# Reshaping a nanobody against yeast Mdy2

The target was the ubiquitin-like protein Mdy2 from *Saccharomyces cerevisiae*. Its site lay across several β-strands and adjoining loops, where exposed hydrophobic side chains sat among lysines.

Target sequence: MAHHHHHHVDDDDKMDNAAVHLTLKKIQAPKFSIEHDFSPSDTILQIKQHLISEEKASHISEIKLLLKGKVLHDNLFLSDLKVTPANSTITVMIKPNP

Starting nanobody: QVQLVESGGGLVQAGGSLRLSCAASRSDQNFVLFGWYRQAPGKQRELVADITQFGFPTYADSVKGRFTIARDNAKNTAYLQMNSLKPEDTAVYYCNAHDILDIGRVLWGQGTQVTVSS

The two are predicted to dock like this:
């Protein structure tokens, strides 16, 4: 008899309830807009790391992130931003390479 | 309503310089990005340069090394220093700005003519 490790809710519902869905939008040329789900326990640094993994930037130091005009510092948790589904666009600004 | 007003255009000989200014008509509105665009007769409007509130500039390849964008956040004003001007720089130059609280909201100026003669 196999042991069941899943005696509760399905993973899609829990992921949706736990995830912080963000739009990462850069208005400088070249422009982009991408979406990603993060954990509330992720920090702003993880957003920057995601942008690098998506080849939108080369180095963390190039990236500034804003929410509602406020600069987001790397060590802030996403749960501290009070992000809601209706208010989930992060403005991306990238320092150009020399 | 807030408006952007360009100034500093004019007629200049090739090799000369001009400095364009783009001032918001109200000092109480903040912008996350200022941009300069240009449009020559019969051509599409193209990006010349933009600059974020952090001073991060972007330049079109055709103007790198000759043009410098700057902004003064206290005056809500952007500047475009244009050096080593060429006849192909002749165009109407437009400023735009993106609102800091709603980056999809864009304001445009009415443009200033730059004419570079040989």
């Amino acid at each position: 008899m196999a042991h069941h490790h899943h005696h509760h809710v399905d993973d899609d519902d829990k992921m949706d309830n736990a995830a912080v869905h963000l739009t990462l939008k850069k208005i400088q040329a070249p422009k982009f807009s991408i979406e990603h789900d993060f954990s509330p326990s992720d920090t702003i640094l993880q957003i920057k790391q995601h942008l690098i993994s998506e080849e939108k930037a080369s180095h963390i130091s190039e990236i500034k992130l804003l929410l509602k005009g406020k600069v987001l510092h790397d060590n802030l948790f996403l749960s501290d931003l009070k992000v809601t589904p209706a208010n989930s666009t992060i403005t991306v600004m990238i320092k150009p390479n020399p | 309503q807030v408006q952007l007003v360009e100034s500093g255009g004019g007629l200049v000989q090739a090799g000369g310089s001009l400095r364009l200014s783009c001032a918001a008509s109200r000092s109480d509105q903040n912008f996350v990005l200022f941009g300069w665009y240009r449009q020559a007769p019969g051509k599409q409007r193209e990006l010349v340069a933009d600059i974020t509130q952090f001073g991060f500039p972007t330049y079109a390849d055709s103007v790198k090394g000759r043009f410098t964008i700057a902004r003064d956040n206290a005056k809500n004003t952007a500047y475009l220093q244009m050096n080593s001007l060429k006849p192909e720089d002749t165009a109407v130059y437009y400023c735009n700005a993106h609102d800091i609280l709603d980056i999809g909201r864009v304001l445009w100026g009415q443009g200033t003519q730059v004419t570079v003669s040989s």

Residues are numbered sequentially along each chain, not by an antibody scheme. The nanobody's binding loops, CDR1, CDR2 and CDR3, gathered around target Ile27 and Met93. All structures and outcomes here are computed predictions, untested by experiment. Each variant was built from, and compared with, the baseline, meaning the best design so far. Changed residues always belong to the binder.

## 1. Positions 50 and 98

The first variant put histidine in place of Asp50, which grazed target Gln28 and Ala29 from CDR2, and methionine in place of His98, which rested on target Ile27 from CDR3.

Predicted affinity was far lower, and neither change was kept. No reliable binding pose emerged, so contacts could not explain the loss.

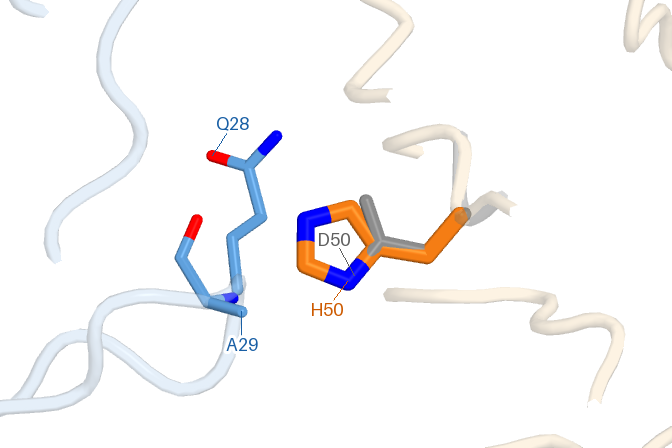
Histidine (orange) in place of Asp50 (gray), overlaid on the baseline pose beside target Gln28 and Ala29 (blue). Here and below, any dashes link polar atoms that lie close in one sampled model; some don't hold up in repeat predictions, and the text doesn't count them.

## 2. Positions 54 and 98

Aspartate went in place of Phe54, a CDR2 ring covering target Lys64, Leu66, Val71 and Met93, and phenylalanine in place of His98, beside target Ile27.

The pair ranked far worse and could not be placed with confidence. Burying a charge on that largely hydrophobic patch was plausibly costly, though either change could have been responsible.

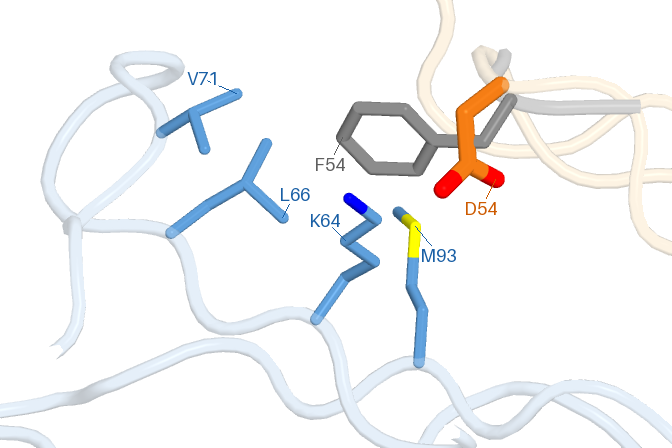
Aspartate in place of Phe54, overlaid near target Lys64, Leu66, Val71 and Met93.

## 3. Positions 33 and 54

Valine in place of Leu33 shortened a CDR1 side chain touching target Ile27 and Gln28. Glutamine in place of Phe54 brought an amide to the target's Leu66 patch.

This variant came out behind in the prediction, with an uncertain pose. Both changes removed nonpolar surface, which may have loosened the packing.

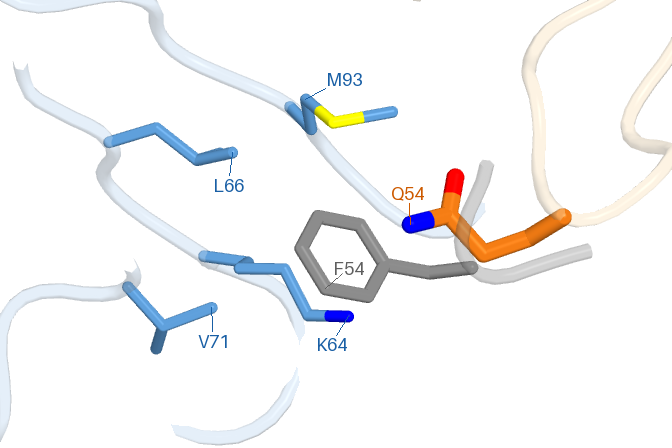
Glutamine in place of Phe54, with target Lys64, Leu66, Val71 and Met93.

## 4. Positions 52 and 100

Isoleucine stood in place of Thr52, which met target Gln28 and Met93 from CDR2, and phenylalanine in place of Ile100, which met target Gly69 from CDR3.

Predicted affinity decreased sharply. Both side chains grew, so crowding was possible, but there was no dependable pose to confirm it.

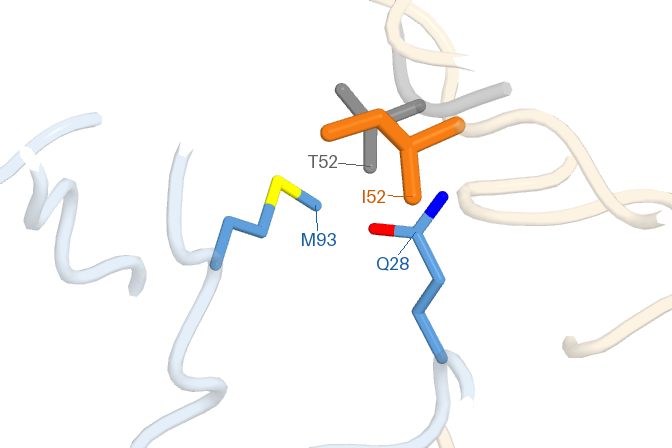
Isoleucine in place of Thr52, with target Gln28 and Met93.

## 5. Positions 56 and 103

This variant had proline in place of Phe56 in CDR2 and tyrosine in place of Ile103 in CDR3. Phe56 lay against target Lys64 and Met93 through Pro96, its backbone hydrogen-bonded to target Gln28. Ile103 touched target Lys25, Ile27 and Thr91.

The changes were expected to hurt greatly, and the pose was unresolved. Proline lacks both an aromatic ring and a backbone NH, so it may have disrupted a broad contact.

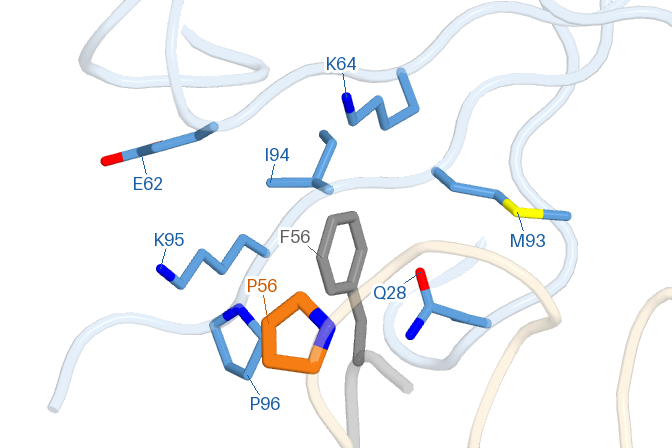
Proline in place of Phe56, overlaid near target Gln28, Lys64 and Met93 through Pro96.

## 6. Positions 32, 56 and 58

Leucine went in place of Val32, a CDR1 contact with target Met93. In CDR2, tryptophan went in place of Phe56, along target Met93 through Pro96, and asparagine in place of Thr58, which skimmed target Gln28 and Ala29.

Predicted affinity increased, and all three entered the baseline. Leu32 still touched target Met93, while Trp56 kept the old ring's packing partners but not its backbone hydrogen bond. Asn58 gained a hydrogen bond to the backbone of target Ala29, and binder Pro57 lost its packing with target Pro96. The new bond or larger ring may have helped, but neither was tested alone.

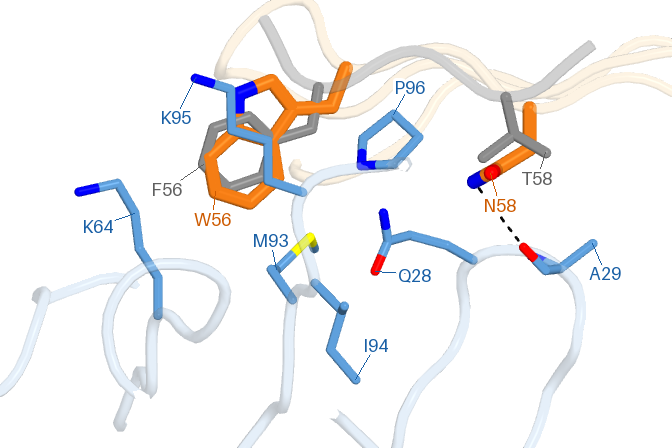
Tryptophan in place of Phe56 and asparagine in place of Thr58, with target Ala29, Lys64 and Met93 through Pro96.

## 7. Positions 50, 54 and 103

Methionine stood in place of Asp50, which now touched target Gln28 and hydrogen-bonded to the target's Ala29 backbone. With it came aspartate in place of Phe54, over target Leu66, and phenylalanine in place of Ile103, over target Lys25, Ile27 and Thr91.

The trio ranked far worse, without a credible pose. Losing a hydrogen-bonding group and a hydrophobic contact together was a plausible cause.

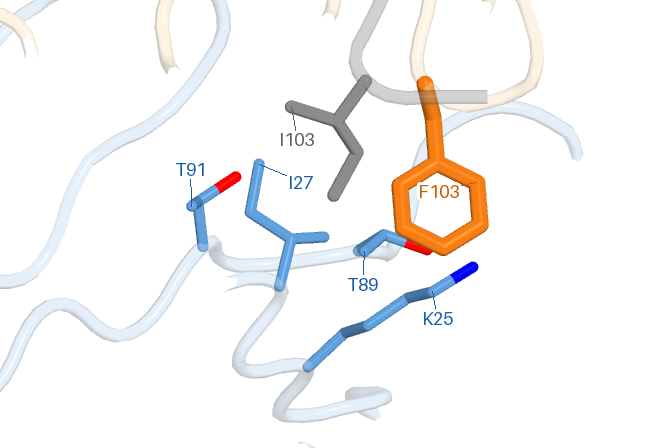
Phenylalanine in place of Ile103, overlaid near target Lys25, Ile27, Thr89 and Thr91.

## 8. Positions 32 and 56

Tyrosine in place of Leu32 and glutamine in place of Trp56 altered two neighbors of target Met93.

The variant fell far behind in the prediction and found no clear pose. Glutamine probably could not match tryptophan's broad face, although tyrosine might also have been too bulky.

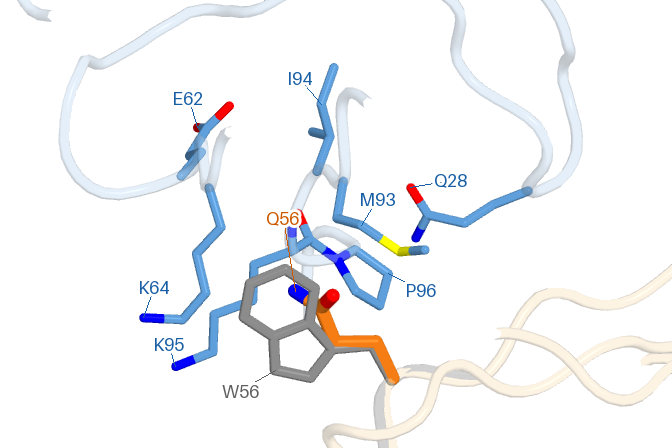
Glutamine in place of Trp56, overlaid near target Lys64 and Met93 through Pro96.

## 9. Positions 33 and 100

Serine went in place of Leu33, against target Ile27 and Gln28, and leucine in place of Ile100, against target Gly69.

Predicted affinity was lower. Leu100 preserved the contact with target Gly69, whereas Ser33 only brushed target Ile27. That pointed to serine as the likelier culprit, since a small polar side chain covers an isoleucine poorly.

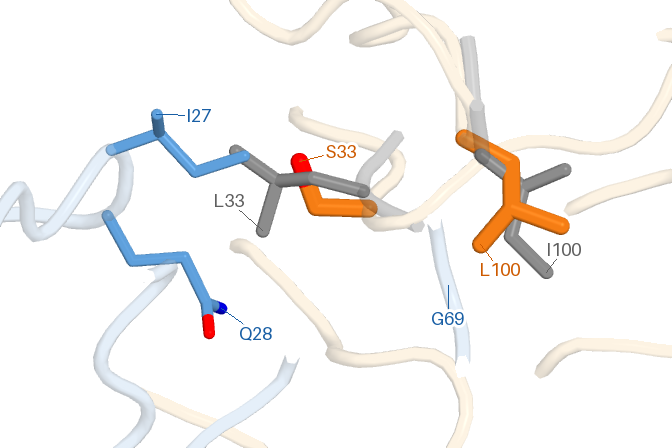
Serine in place of Leu33 and leucine in place of Ile100, with target Ile27, Gln28 and Gly69.

## 10. Positions 52 and 104

Tryptophan stood in place of Thr52, which touched target Gln28 and Met93, and leucine in place of Gly104, a CDR3 residue with no consistent contact.

This design ranked better and became the baseline. Trp52 lay on target Lys64, Leu66 and Met93, while binder Phe54 gave up target Lys64, Leu66 and Val71, suggesting that one ring had taken over from the other. Leu104 reached target Lys25. Lysine's long hydrocarbon stem offers nonpolar surface, which may explain why both additions fitted. Binder Leu47 and Asn58 also gained contacts with target Ala29 and Pro96, respectively.

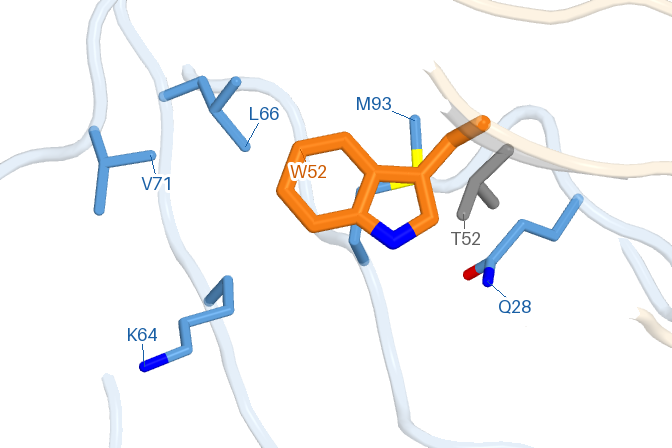
Tryptophan in place of Thr52, with target Gln28, Lys64, Leu66, Val71 and Met93.

## 11. Positions 33 and 56

Next came phenylalanine in place of Leu33, beside target Ile27 and Gln28, and glutamate in place of Trp56, along target Lys64 and Met93 through Pro96.

Predicted affinity decreased steeply, leaving no trustworthy pose. Glutamate can pair with lysines, but any such attraction may have been too little to offset losing the ring.

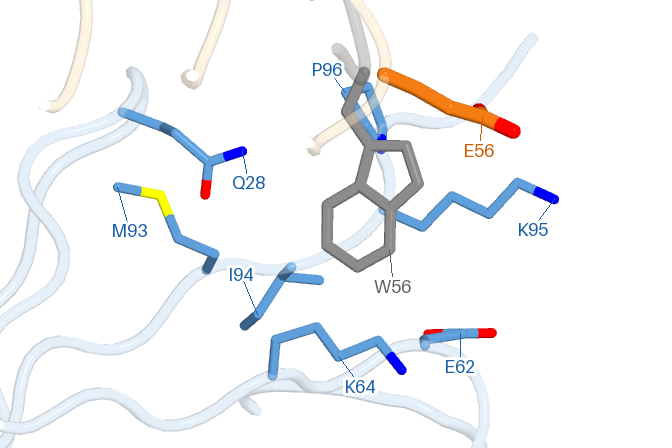
Glutamate in place of Trp56, overlaid near target Glu62, Lys64, Met93 and Lys95.

## 12. Positions 52 and 56

Threonine in place of Trp52 and phenylalanine in place of Trp56 restored two starting residues. Both tryptophans had touched target Lys64 and Met93.

The reversal came out behind in the prediction. Thr52 reached only target Met93, and binder Phe54 returned to target Lys64 and Leu66. Phe56 kept the packing partners and regained its backbone bond to target Gln28. Binder Asp50 switched its hydrogen bond from target Ala29 to Gln28, and the new contacts of binder Leu47 and Asn58 disappeared. Because Leu104 stayed, this comparison supported the tryptophans as a pair, and both were retained.

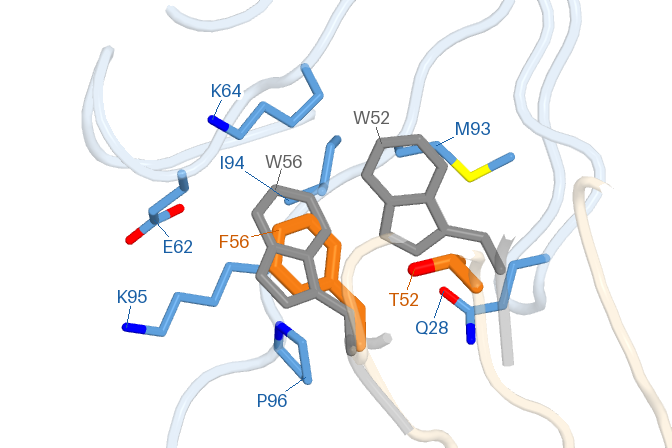
Phenylalanine in place of Trp56 and threonine in place of Trp52, with target Gln28, Lys64 and Met93 through Pro96.

## 13. Positions 33 and 50

Isoleucine went in place of Leu33, on target Ile27 and Gln28, and asparagine in place of Asp50, which bonded to the target's Ala29 backbone.

The variant ranked far worse and lacked a convincing pose. Such similar replacements suggested that leucine's exact shape, aspartate's charge, or both mattered.

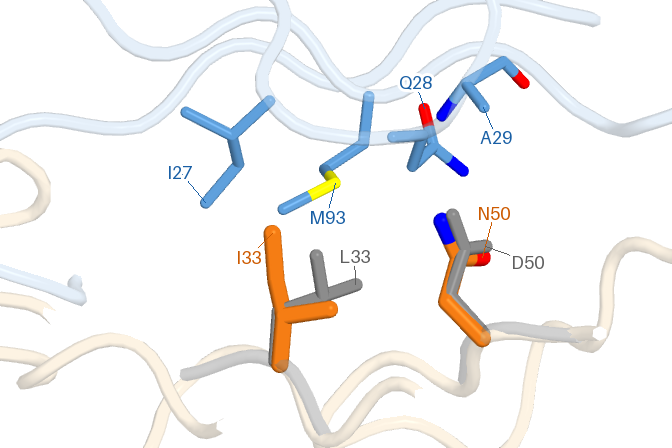
Isoleucine in place of Leu33 and asparagine in place of Asp50, overlaid near target Ile27, Gln28 and Ala29.

## 14. Positions 32 and 98

This variant carried threonine in place of Leu32, next to target Met93, and tyrosine in place of His98, next to target Ile27.

Predicted affinity was higher, and both changes joined the baseline. Tyr98 stayed against target Ile27 and added a hydrogen bond to target Lys31. Thr32 only grazed target Ile27 and Met93, and binder Ile100 lost its packing against target Gly69. Tyrosine's ring and far-reaching hydroxyl offered a likely explanation, though threonine could have contributed.

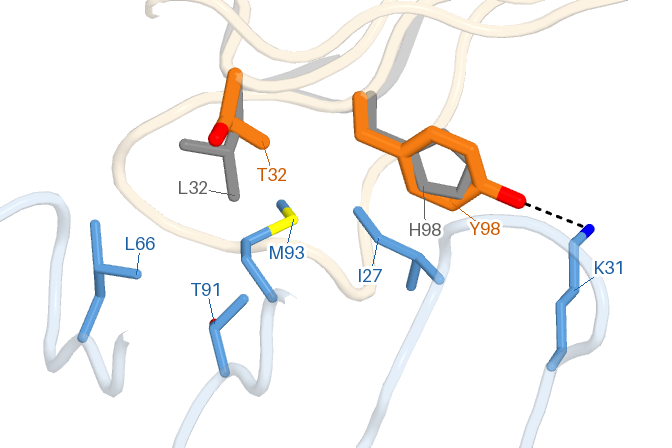
Threonine in place of Leu32 and tyrosine in place of His98, with target Ile27, Lys31 and Met93.

## 15. Positions 50, 52 and 56

CDR2 received proline in place of Asp50, phenylalanine in place of Trp52 and glutamate in place of Trp56. Together, the old residues had covered target Gln28, Ala29, Lys64, Leu66 and Met93 through Pro96.

The combination was expected to hurt severely. No reliable pose remained, perhaps because a polar anchor and much aromatic surface vanished at once.

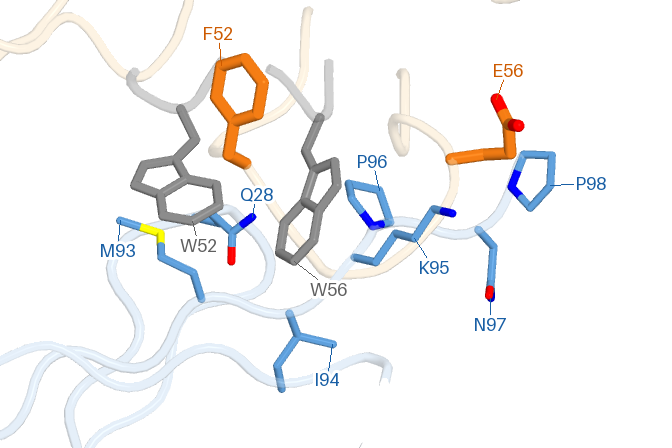
Glutamate in place of Trp56 and phenylalanine in place of Trp52, overlaid near target Gln28 and Met93 through Pro98.

## 16. Positions 102 and 103

In CDR3, glycine went in place of both Asp102, which had no lasting contact, and Ile103, which touched target Lys25, Ile27, Thr89 and Thr91.

Predicted affinity decreased. Neither glycine held a contact, although binder Leu101 met target Lys68 and binder Lys64 hydrogen-bonded to the backbone of target Pro98. Lost isoleucine packing, and perhaps a floppier loop, apparently outweighed those gains.

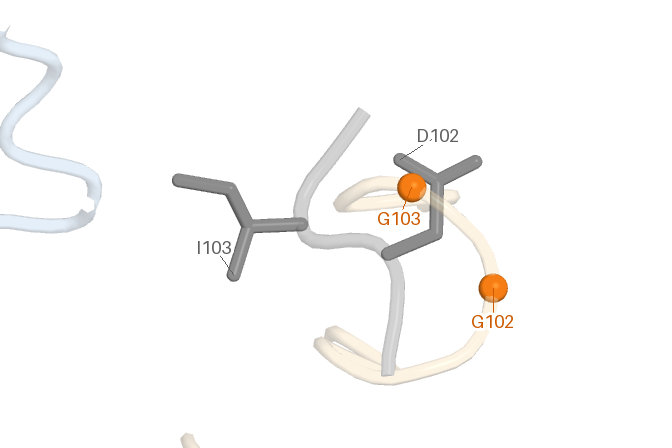
Glycine in place of Asp102 and Ile103, with the old binder overlaid on the new pose.

## 17. Positions 33, 50 and 57

Methionine in place of Leu33 and glycine in place of Asp50 altered residues facing target Ile27 through Ala29. Phenylalanine went in place of Pro57, a CDR2 residue that skimmed target Pro96.

The design came out far behind in the prediction. With its pose unsettled, contacts could not apportion the loss.

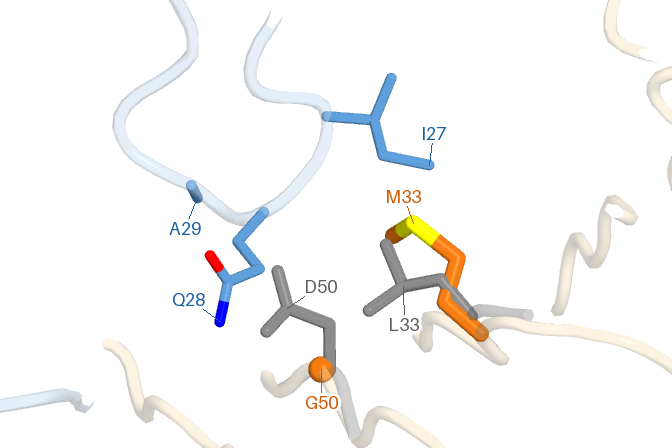
Glycine in place of Asp50 and methionine in place of Leu33, overlaid near target Ile27, Gln28 and Ala29.

## 18. Positions 32 and 102

Leucine returned in place of Thr32, which lightly touched target Ile27 and Met93, alongside glycine in place of Asp102, which had no regular partner.

This pair ranked worse. Leu32 made fuller contact with both target residues, but binder Ile103 lost target Lys25 and Ile27, and binder Leu104 lost target Lys25. Either change may have shifted CDR3, trading a local gain for losses elsewhere.

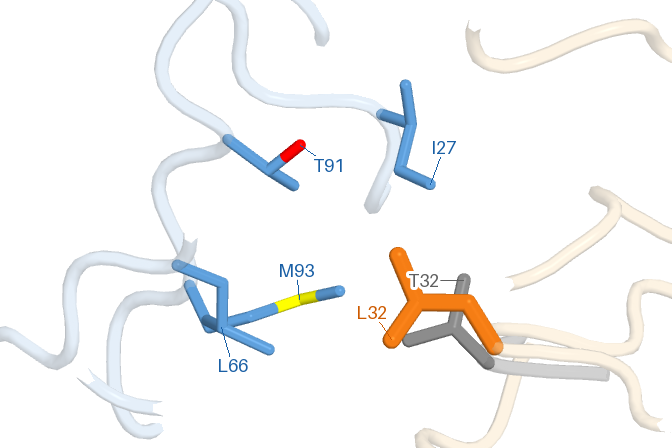
Leucine in place of Thr32, with target Ile27, Leu66, Thr91 and Met93.

## 19. Positions 33 and 101

Tyrosine stood in place of Leu33, against target Ile27 and Gln28, and isoleucine in place of Leu101, which brushed target Lys68 from CDR3.

Predicted affinity was much lower, with no dependable pose. Since Leu101 was peripheral, a poorly fitting ring at position 33 seemed the likelier cause.

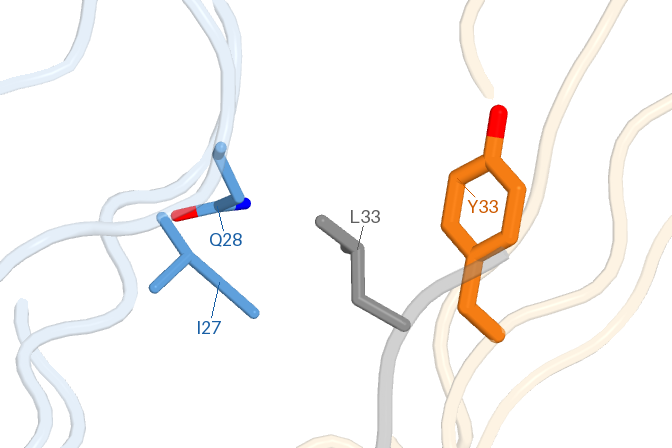
Tyrosine in place of Leu33, with target Ile27 and Gln28.

## What Mdy2 wants from a binder

Variant 14 was the best design overall, ranking far better than the start, with a confidently predicted interface. It carried Thr32, Trp52, Trp56, Asn58, Tyr98 and Leu104.

Final nanobody: QVQLVESGGGLVQAGGSLRLSCAASRSDQNFTLFGWYRQAPGKQRELVADIWQFGWPNYADSVKGRFTIARDNAKNTAYLQMNSLKPEDTAVYYCNAYDILDILRVLWGQGTQVTVSS

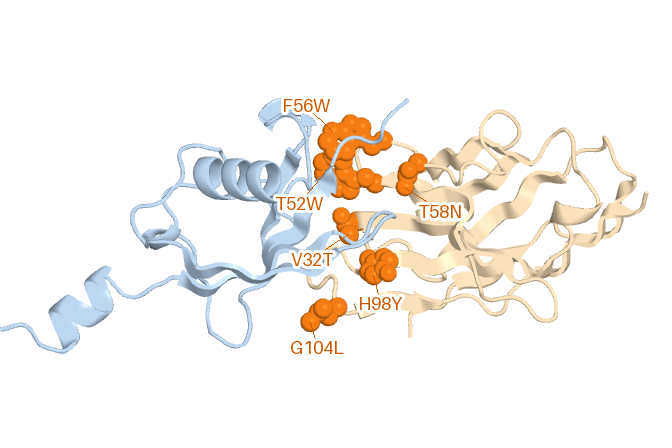
The final complex, with the target pale blue, the binder pale orange and side chains that differ from the start as orange spheres.

The predictions favored large aromatic side chains around target Met93 and Lys64, with binder Trp52 extending to target Leu66 and binder Trp56 to target Pro96. Around target Ile27 and Lys25, they favored the aliphatic binder residues Leu33, Ile103 and Leu104. A small threonine sufficed at binder position 32.

They also favored specific polar partners for the target's loops. Binder Asp50 and Asn58 hydrogen-bonded to the backbone of target Ala29, and binder Tyr98 and framework Tyr37 to target Lys31. Binder Ile100 and target Gly69 bonded backbone to backbone.

Because changes always came in groups, the warnings rest on patterns. Every variant that replaced binder Leu33, Asp50 or Ile103 ranked worse, as did those with proline, glutamine or glutamate at position 56 and, before Trp52 arrived, those with polar residues at position 54. The predictions thus favored keeping the target's hydrophobic surface covered, and disfavored trading aromatic rings for acidic side chains, even beside its lysines.